User: How does this starting nanobody sit on its target, a putative pterin-4-alpha-carbinolamine dehydratase?

Target: MSDKLSDTARKTTLEPLLENGWSMVEGRDAIHKEFKFGDFTEAFGFMTRAAIWAEKWNHHPEWFNVYNKVQITLTTHDVDGLSSLDVKLARKFDGLVG

Starting nanobody: EVQLVESGGGLVQPGGSLRLSCAASGFTFLSYHMSWVRQAPGKGLEWVAVINSNGGNIDYVDSVKGRFTISRDNAKKSLYLQMNSLRAEDTAVYYCARTGIQLGGDRYTIAVRGQGTLVTVSS

Folding the sequences together gives this model.
Amino acid sequence: MSDKLSDTARKTTLEPLLENGWSMVEGRDAIHKEFKFGDFTEAFGFMTRAAIWAEKWNHHPEWFNVYNKVQITLTTHDVDGLSSLDVKLARKFDGLVG
Amino acid sequence: EVQLVESGGGLVQPGGSLRLSCAASGFTFLSYHMSWVRQAPGKGLEWVAVINSNGGNIDYVDSVKGRFTISRDNAKKSLYLQMNSLRAEDTAVYYCARTGIQLGGDRYTIAVRGQGTLVTVSS
């Protein structure tokens, strides 16, 4: 079971995600990224592939889609903040877009 | 304490250029979206531009597209706005802002802003 990210883990695992376009959400210990695609089919395809991994790891994003944009927020409610599962899933999502 | 300090404003003729700067302190600058917002005399606050943490996602209000460029230097904890082809309607106090983001939002919220810097575009 994942714990809230330690200060050390934030420096080693979280900062690379922030450098790759993820941002902290104001007022929450959560990260957010907007993915933009060529059209709706590409965006939905990404969401479908992302959903498979979210279900496999039993860790699901908060997300929103309109046309070619997918906005994703990751946090772990059980620990009221970011956990290693959020980092793992964020890295997987970045990898799905290539 | 979060501080945002704008500079670079002034009087300029239509068609001219200005570069605004904002120095940030008191928070992890890399972690947040940043924006420029402006307030024309007697008007409400208008969002102008936003940039995400690494500069990969940028958006502008339609009226400034092609004329203004937002950028950031995370090492210097600084935000910039290059304003070209200035028009009288660009006259305003410009504020640097740490930007709130929310799912499903097609607008940006202002969490923290500075004192502002005045830009006057006049013949």
């Amino acid at each position: 079971m994942s714990d809230k990210l330690s200060d050390t883990a934030r420096k080693t695992t979280l900062e690379p995600l922030l450098e790759n376009g993820w941002s902290m959400v104001e007022g929450r210990d959560a990260i957010h990224k907007e993915f933009k695609f060529g059209d709706f089919t590409e965006a939905f395809g990404f969401m479908t592939r992302a959903a498979i991994w979210a279900e496999k790891w039993n860790h699901h994003p908060e997300w929103f889609n309109v046309y070619n944009k997918v906005q994703i927020t990751l946090t772990t409610h059980d620990v009221d903040g970011l956990s290693s599962l959020d980092v793992k899933l964020a890295r997987k999502f970045d990898g799905l877009v290539g | 304490e979060v501080q945002l300090v704008e500079s670079g404003g002034g009087l300029v003729q239509p068609g001219g250029s200005l570069r605004l700067s904002c120095a940030a302190s008191g928070f992890t600058f890399l972690s947040y979206h940043m924006s420029w917002v402006r307030q024309a005399p007697g008007k409400g606050l208008e969002w102008v531009a936003v940039i995400n943490s690494n500069g990969g996602n940028i958006d502008y209000v339609d009226s400034v597209k092609g004329r203004f460029t937002i950028s950031r230097d995370n090492a210097k904890k600084s935000l910039y706005l290059q304003m070209n082809s200035l028009r009288a309607e660009d006259t305003a106090v410009y504020y640097c802002a740490r930007t709130g983001i929310q799912l499903g939002g097609d607008r940006y919220t202002i969490a923290v802003r500075g004192q502002g810097t005045l830009v006057t575009v006049s013949s």

Model: Every structure and outcome here is a computed prediction, with no laboratory measurement behind it. Numbering is sequential along each chain.

CDR1 and CDR2 lie against the target's helix at Leu18 and Glu19 and the loop that follows. CDR3 meets that loop at Glu26 and extends across the target's strands, around His32, Phe64 and Gln71.

User: What does S31G do?

Model: The binder's Ser31, in CDR1, rests on target Met24, and their backbones share a hydrogen bond. The mutation is expected to enhance affinity greatly and is carried forward. Gly31 keeps the backbone bond, although binder Ser53 loses its bond to target Ser23. Space here is probably tight, and the serine hydroxyl may fit poorly.

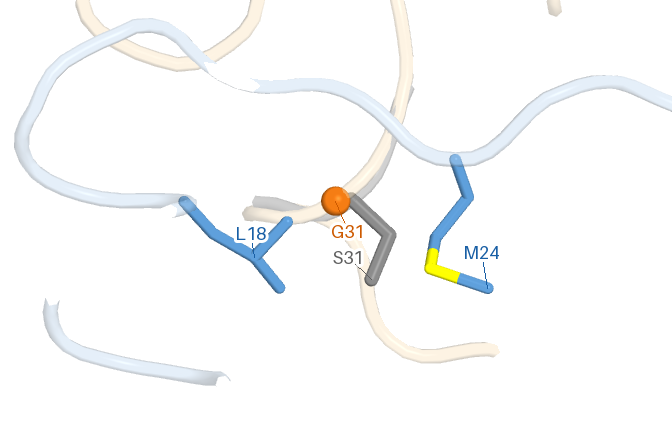
S31G is shown with the old side chain in gray, the new residue in orange, and target Leu18 and Met24 in blue. These views use one predicted model apiece and draw its polar contacts as dashes; the text counts only contacts that most of the models share.

User: What about R98P?

Model: Arg98, in CDR3, forms a salt bridge with target Glu26. The candidate is predicted to bind far worse than the best design so far. It cannot be placed reliably on the target, but proline removes the positive charge and may distort the base of CDR3.

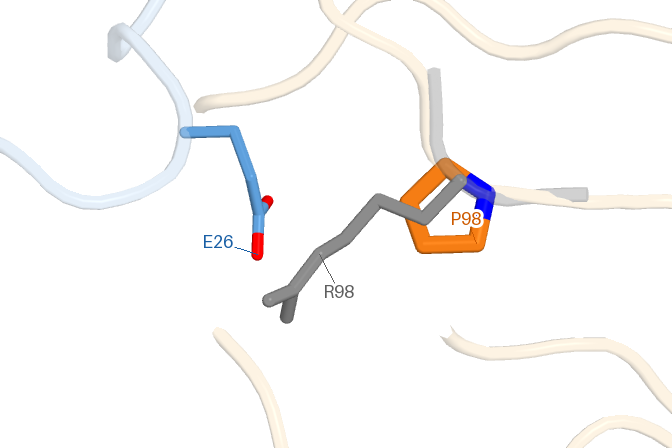
R98P is overlaid on the earlier design's pose, beside target Glu26.

User: And A111K?

Model: Ala111, also in CDR3, lies against target Glu26. Predicted binding is sharply reduced. Lysine touches Glu26 without forming a salt bridge, while binder Ser53 and Leu103 lose contact with target Leu18 and Ile72, respectively. Despite its complementary charge, the long side chain may push the nanobody out of position.

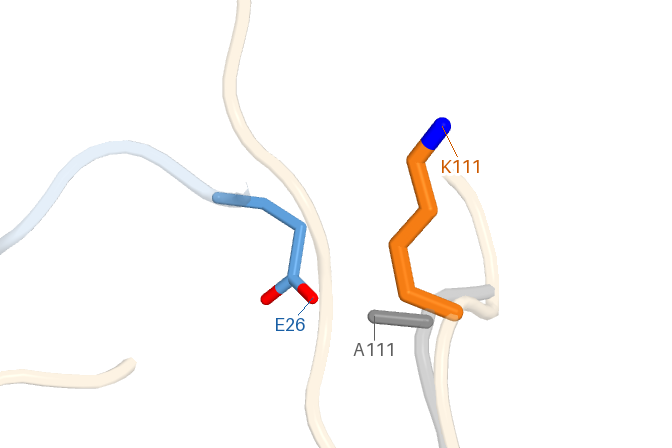
A111K is shown with target Glu26.

User: How does T28W fare?

Model: Thr28, in CDR1, has no consistent contact with the target. The modelled interface improves, making this the best design so far. Trp28 lies across target Leu14, Glu15 and Leu18, where its broad ring probably covers nonpolar helix surface beyond threonine's reach.

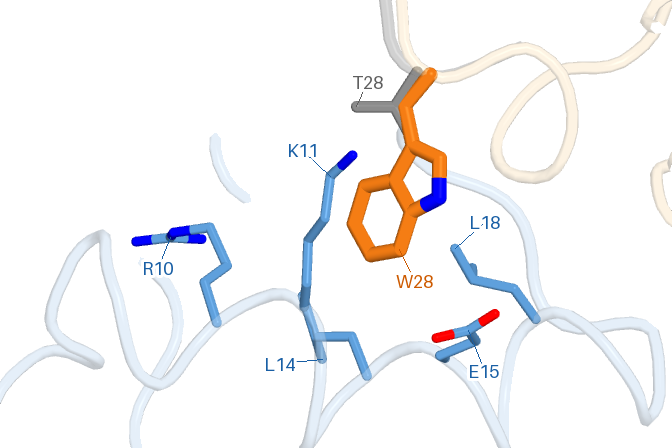
T28W is shown with target Arg10, Lys11, Leu14, Glu15 and Leu18.

User: What happens with N54P and G104E together?

Model: Asn54, in CDR2, touches target Glu19 and hydrogen-bonds to its backbone. Gly104, in CDR3, bonds through its own backbone to target Gln71. The pair is predicted to destabilize the complex severely.

Those hydrogen bonds vanish, as do the ones from binder Ser53 to the target's backbone. Pro54 rests on target Glu19 and Gly21. Glu104 meets target Phe64 and forms a salt bridge with Lys69, but also approaches the negatively charged Glu34. Lost bonds and repulsion may outweigh the new bridge, though neither mutation can be blamed alone.

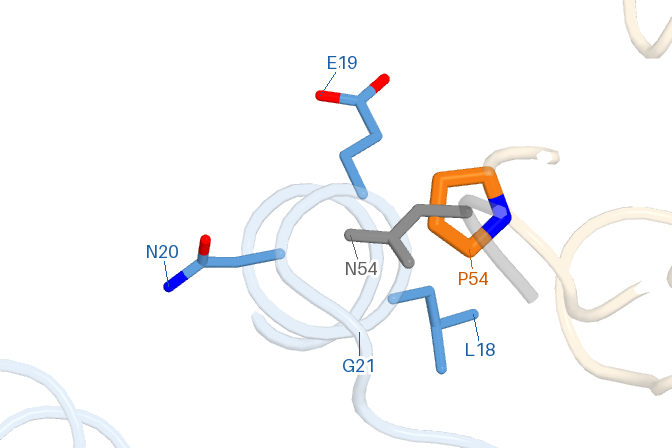
N54P is shown with target Leu18, Glu19, Asn20 and Gly21.

User: What does W28Q change?

Model: The binder's Trp28 covers target Leu14, Glu15 and Leu18. Replacing it is expected to reduce affinity. Gln28 hydrogen-bonds to target Glu15, which apparently does not make up for uncovering the leucines.

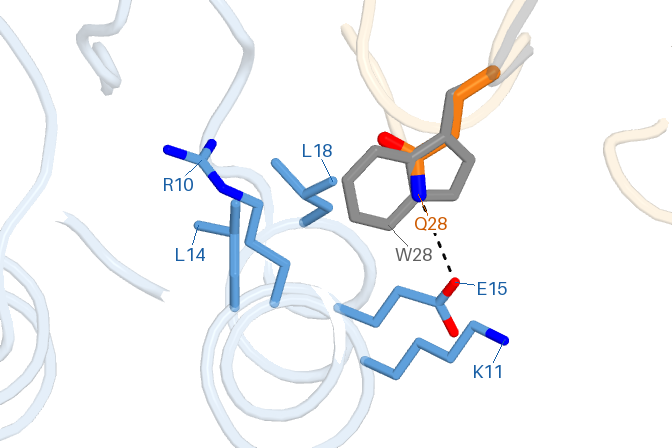
W28Q is shown with target Arg10, Lys11, Leu14, Glu15 and Leu18.

User: And G31F?

Model: The binder's Gly31 bonds backbone to backbone with target Met24. Predicted binding is greatly reduced, and no dependable arrangement of the complex emerges. A phenyl ring probably cannot fit where the chains approach so closely.

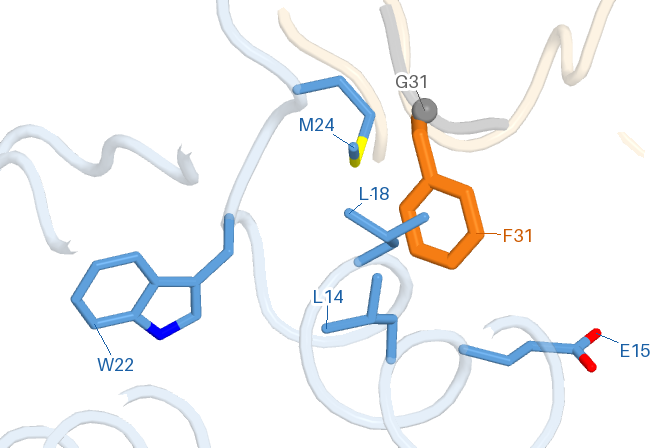
G31F is overlaid on the earlier design's pose, with target Leu14, Glu15, Leu18, Trp22 and Met24.

User: How about N52Y?

Model: Asn52, in CDR2, only grazes target Gly21. The modelled interface deteriorates markedly. Tyr52 finds no lasting partner, binder Leu30 leaves target Glu19, and binder Ser53 and Asn54 lose their bonds to the backbone of target Leu18 and Glu19. The ring may displace its neighbours from the helix end.

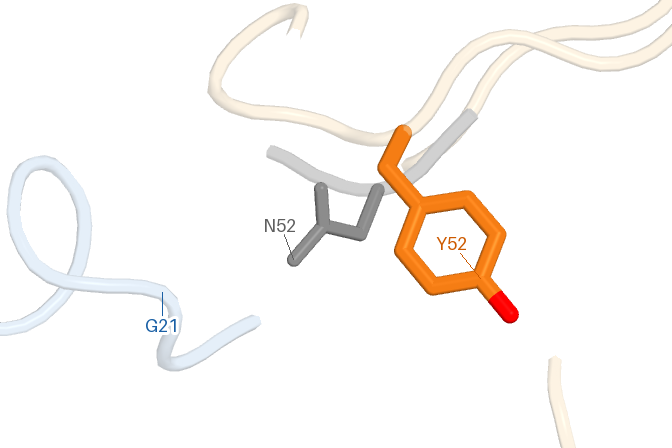
N52Y is shown with target Gly21.

User: What if W28S is combined with L103F?

Model: The binder's Trp28 sits on the target helix, while Leu103, in CDR3, nestles among target Glu62, Trp63, Phe64, Gln71, Ile72 and Thr73. This candidate is predicted to bind much worse. Ser28 makes no steady contact, and Phe103 keeps most of the strand patch, trading target Ile72 for His32. Losing tryptophan probably contributes, given W28Q, but phenylalanine's own effect cannot be separated.

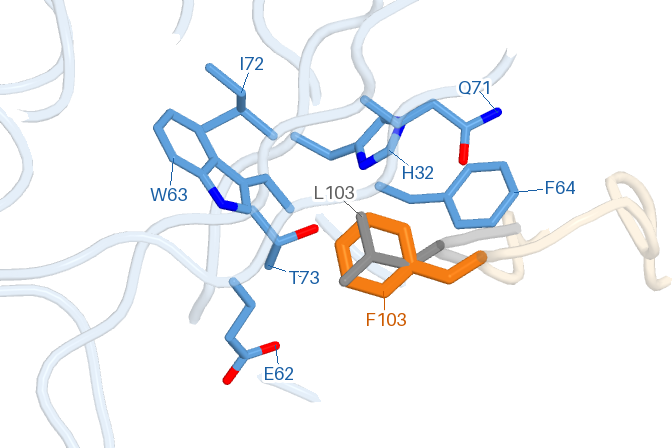
L103F is shown with target His32, Glu62, Trp63, Phe64, Gln71, Ile72 and Thr73.

User: And G31A with H33Y?

Model: In CDR1, Gly31 has its backbone bond to target Met24, and His33 hydrogen-bonds to target Ser23. The pair is predicted to stabilize the complex, and both mutations join Trp28 in the best design so far.

Ala31 keeps the backbone bond and adds packing against target Leu18 and Met24. Tyr33 gives up histidine's hydrogen bond and leans on target Ser23 and His32. A methyl may just fill the small gap, and the larger ring may cover more surface, but either mutation could account for the gain.

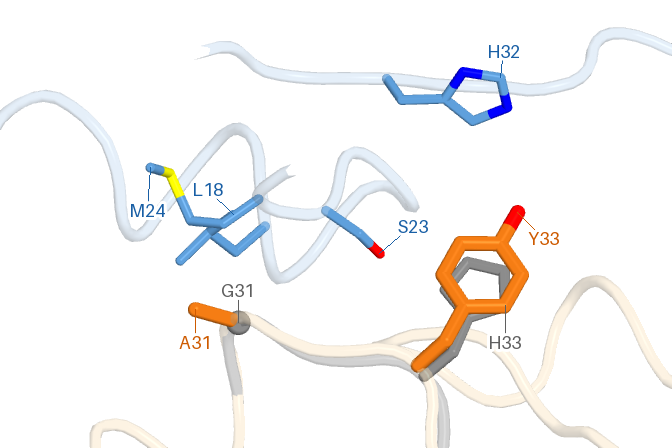
G31A and H33Y are shown with target Leu18, Ser23, Met24 and His32.

User: What does Y32D do?

Model: Tyr32, in CDR1, presses against target Met24. The mutation is expected to reduce affinity substantially. Asp32 has no stable contact, and the salt bridge from binder Arg98 to target Glu26 is lost, along with some packing by binder Trp28 and Leu103. Aspartate probably covers methionine poorly and may disturb the nearby charge pair.

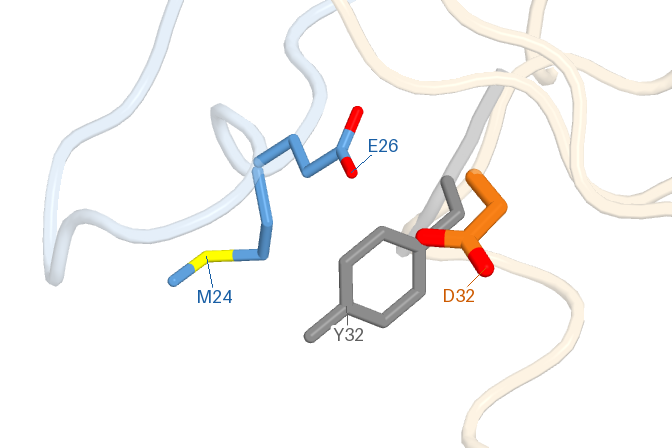
Y32D is shown with target Met24 and Glu26.

User: How does G104I compare?

Model: The backbone of binder Gly104 bonds to target Gln71. Predicted binding is reduced. Ile104 reaches target Phe64, but the bond disappears, and binder Leu103 loses target Glu62, Trp63 and Ile72. Glycine's small size or flexibility may be what lets the adjacent leucine settle.

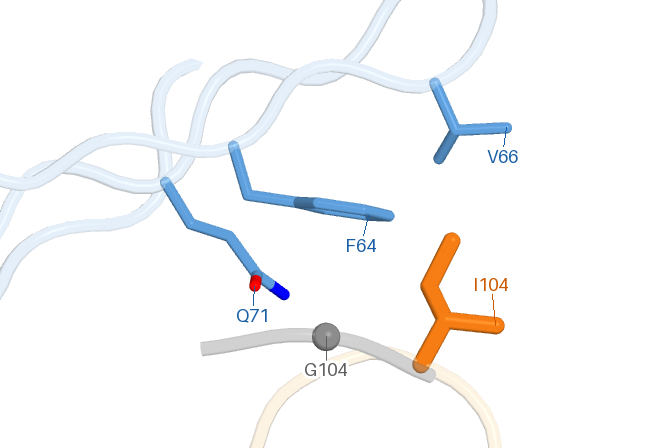
G104I is shown with target Phe64, Val66 and Gln71.

User: What about N57S?

Model: Asn57, in CDR2, brushes target Glu34 and Lys36. Predicted binding is essentially unchanged, and the best design so far keeps asparagine. Ser57 only skims target Glu34, suggesting that neither side chain contributes much.

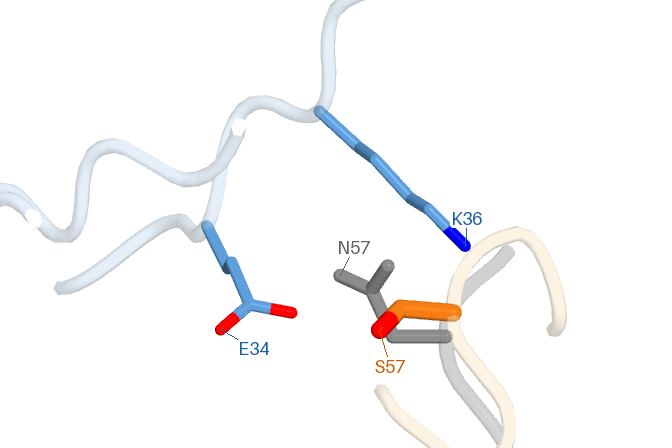
N57S is shown with target Glu34 and Lys36.

User: And A31I?

Model: The binder's Ala31 fits against target Leu18 and Met24 and bonds to the latter's backbone. The candidate is predicted to bind far worse, and its placement is too uncertain to describe contacts. As with phenylalanine, the likely problem is bulk, even among hydrophobic neighbours.

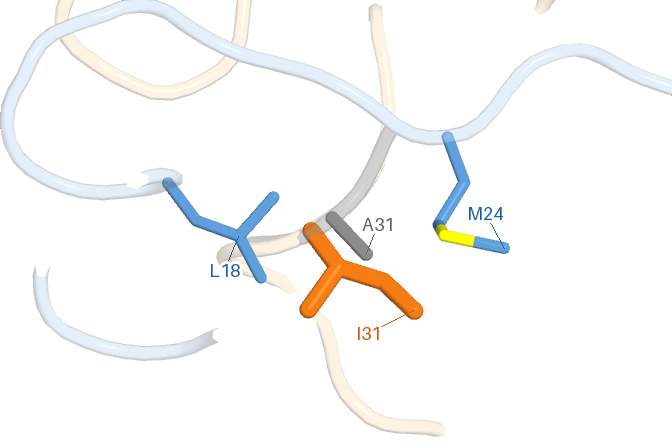
A31I is shown with target Leu18 and Met24.

User: What comes of I101L plus G104D?

Model: In CDR3, Ile101 contacts target Val25 and His32, and Gly104 bonds to target Gln71. The modelled interface deteriorates greatly. Leu101 retains only target His32, Asp104 has no regular partner, and binder Leu103 loses target Glu62, Trp63 and Phe64. The resemblance to G104I suggests that replacing glycine unsettles the loop, though I101L may contribute too.

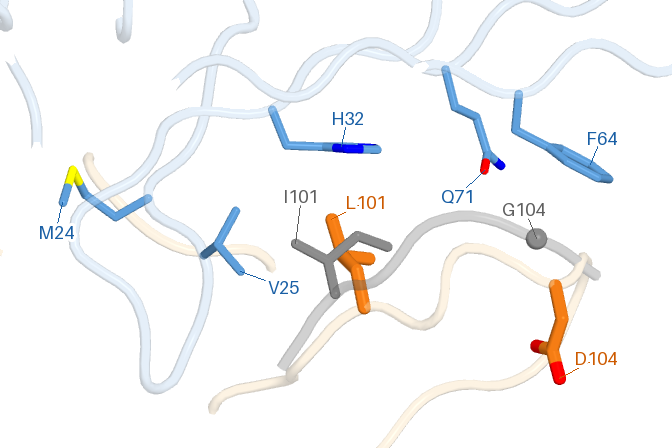
I101L and G104D are shown with target Met24, Val25, His32, Phe64 and Gln71.

User: How does S53F fare?

Model: Ser53, in CDR2, hydrogen-bonds to target Ser23 and the backbone of target Leu18 and Trp22. The mutation is predicted to destabilize the complex strongly. Phe53 rests on target Leu18 and Glu19 without those bonds. Binder Asn54 also loses its bond to target Glu19, and binder Trp28 and Leu30 leave target Glu15. This site seems to suit a small hydroxyl that can reach the target's backbone.

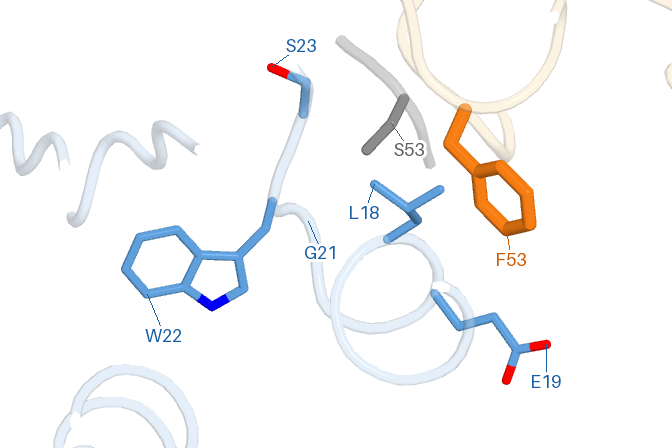
S53F is shown with target Leu18, Glu19, Gly21, Trp22 and Ser23.

User: Which candidate is best overall?

Model: It is the one that differs from the start by T28W, S31A and H33Y. It is predicted to bind far better than the starting design, and its interface is modelled with confidence.

Final nanobody: EVQLVESGGGLVQPGGSLRLSCAASGFWFLAYYMSWVRQAPGKGLEWVAVINSNGGNIDYVDSVKGRFTISRDNAKKSLYLQMNSLRAEDTAVYYCARTGIQLGGDRYTIAVRGQGTLVTVSS

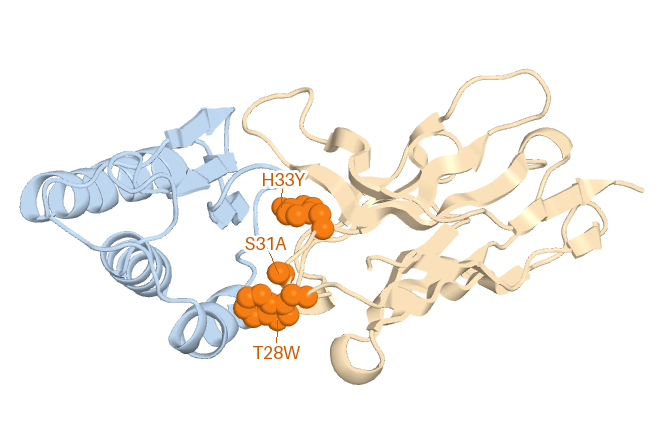
The whole final complex is shown with the target in pale blue, the binder in pale orange, and side chains that differ from the start as orange spheres.

User: What does this target want from a binder?

Model: In CDR1, the predictions favor a broad aromatic at 28 to cover the target helix, a tiny residue such as alanine or glycine at 31, and Tyr32 against target Met24. Tyr33 is supported only in combination with Ala31. In CDR2, they favor the small, polar Ser53 and Asn54, which bond to the target's backbone around the helix end.

In CDR3, they favor Arg98 opposite target Glu26, hydrophobic Ile101 and Leu103 on the target's strands, and glycine at 104. Binder Arg107 also forms a salt bridge with target Glu34 in the final model, though no candidate tests it.

The predictions argue against bulky residues at binder positions 31, 52 and 53, lysine at 111, aspartate at 32 and proline at 98. New contacts tend not to help when they cost the hydrogen bonds that position the loops.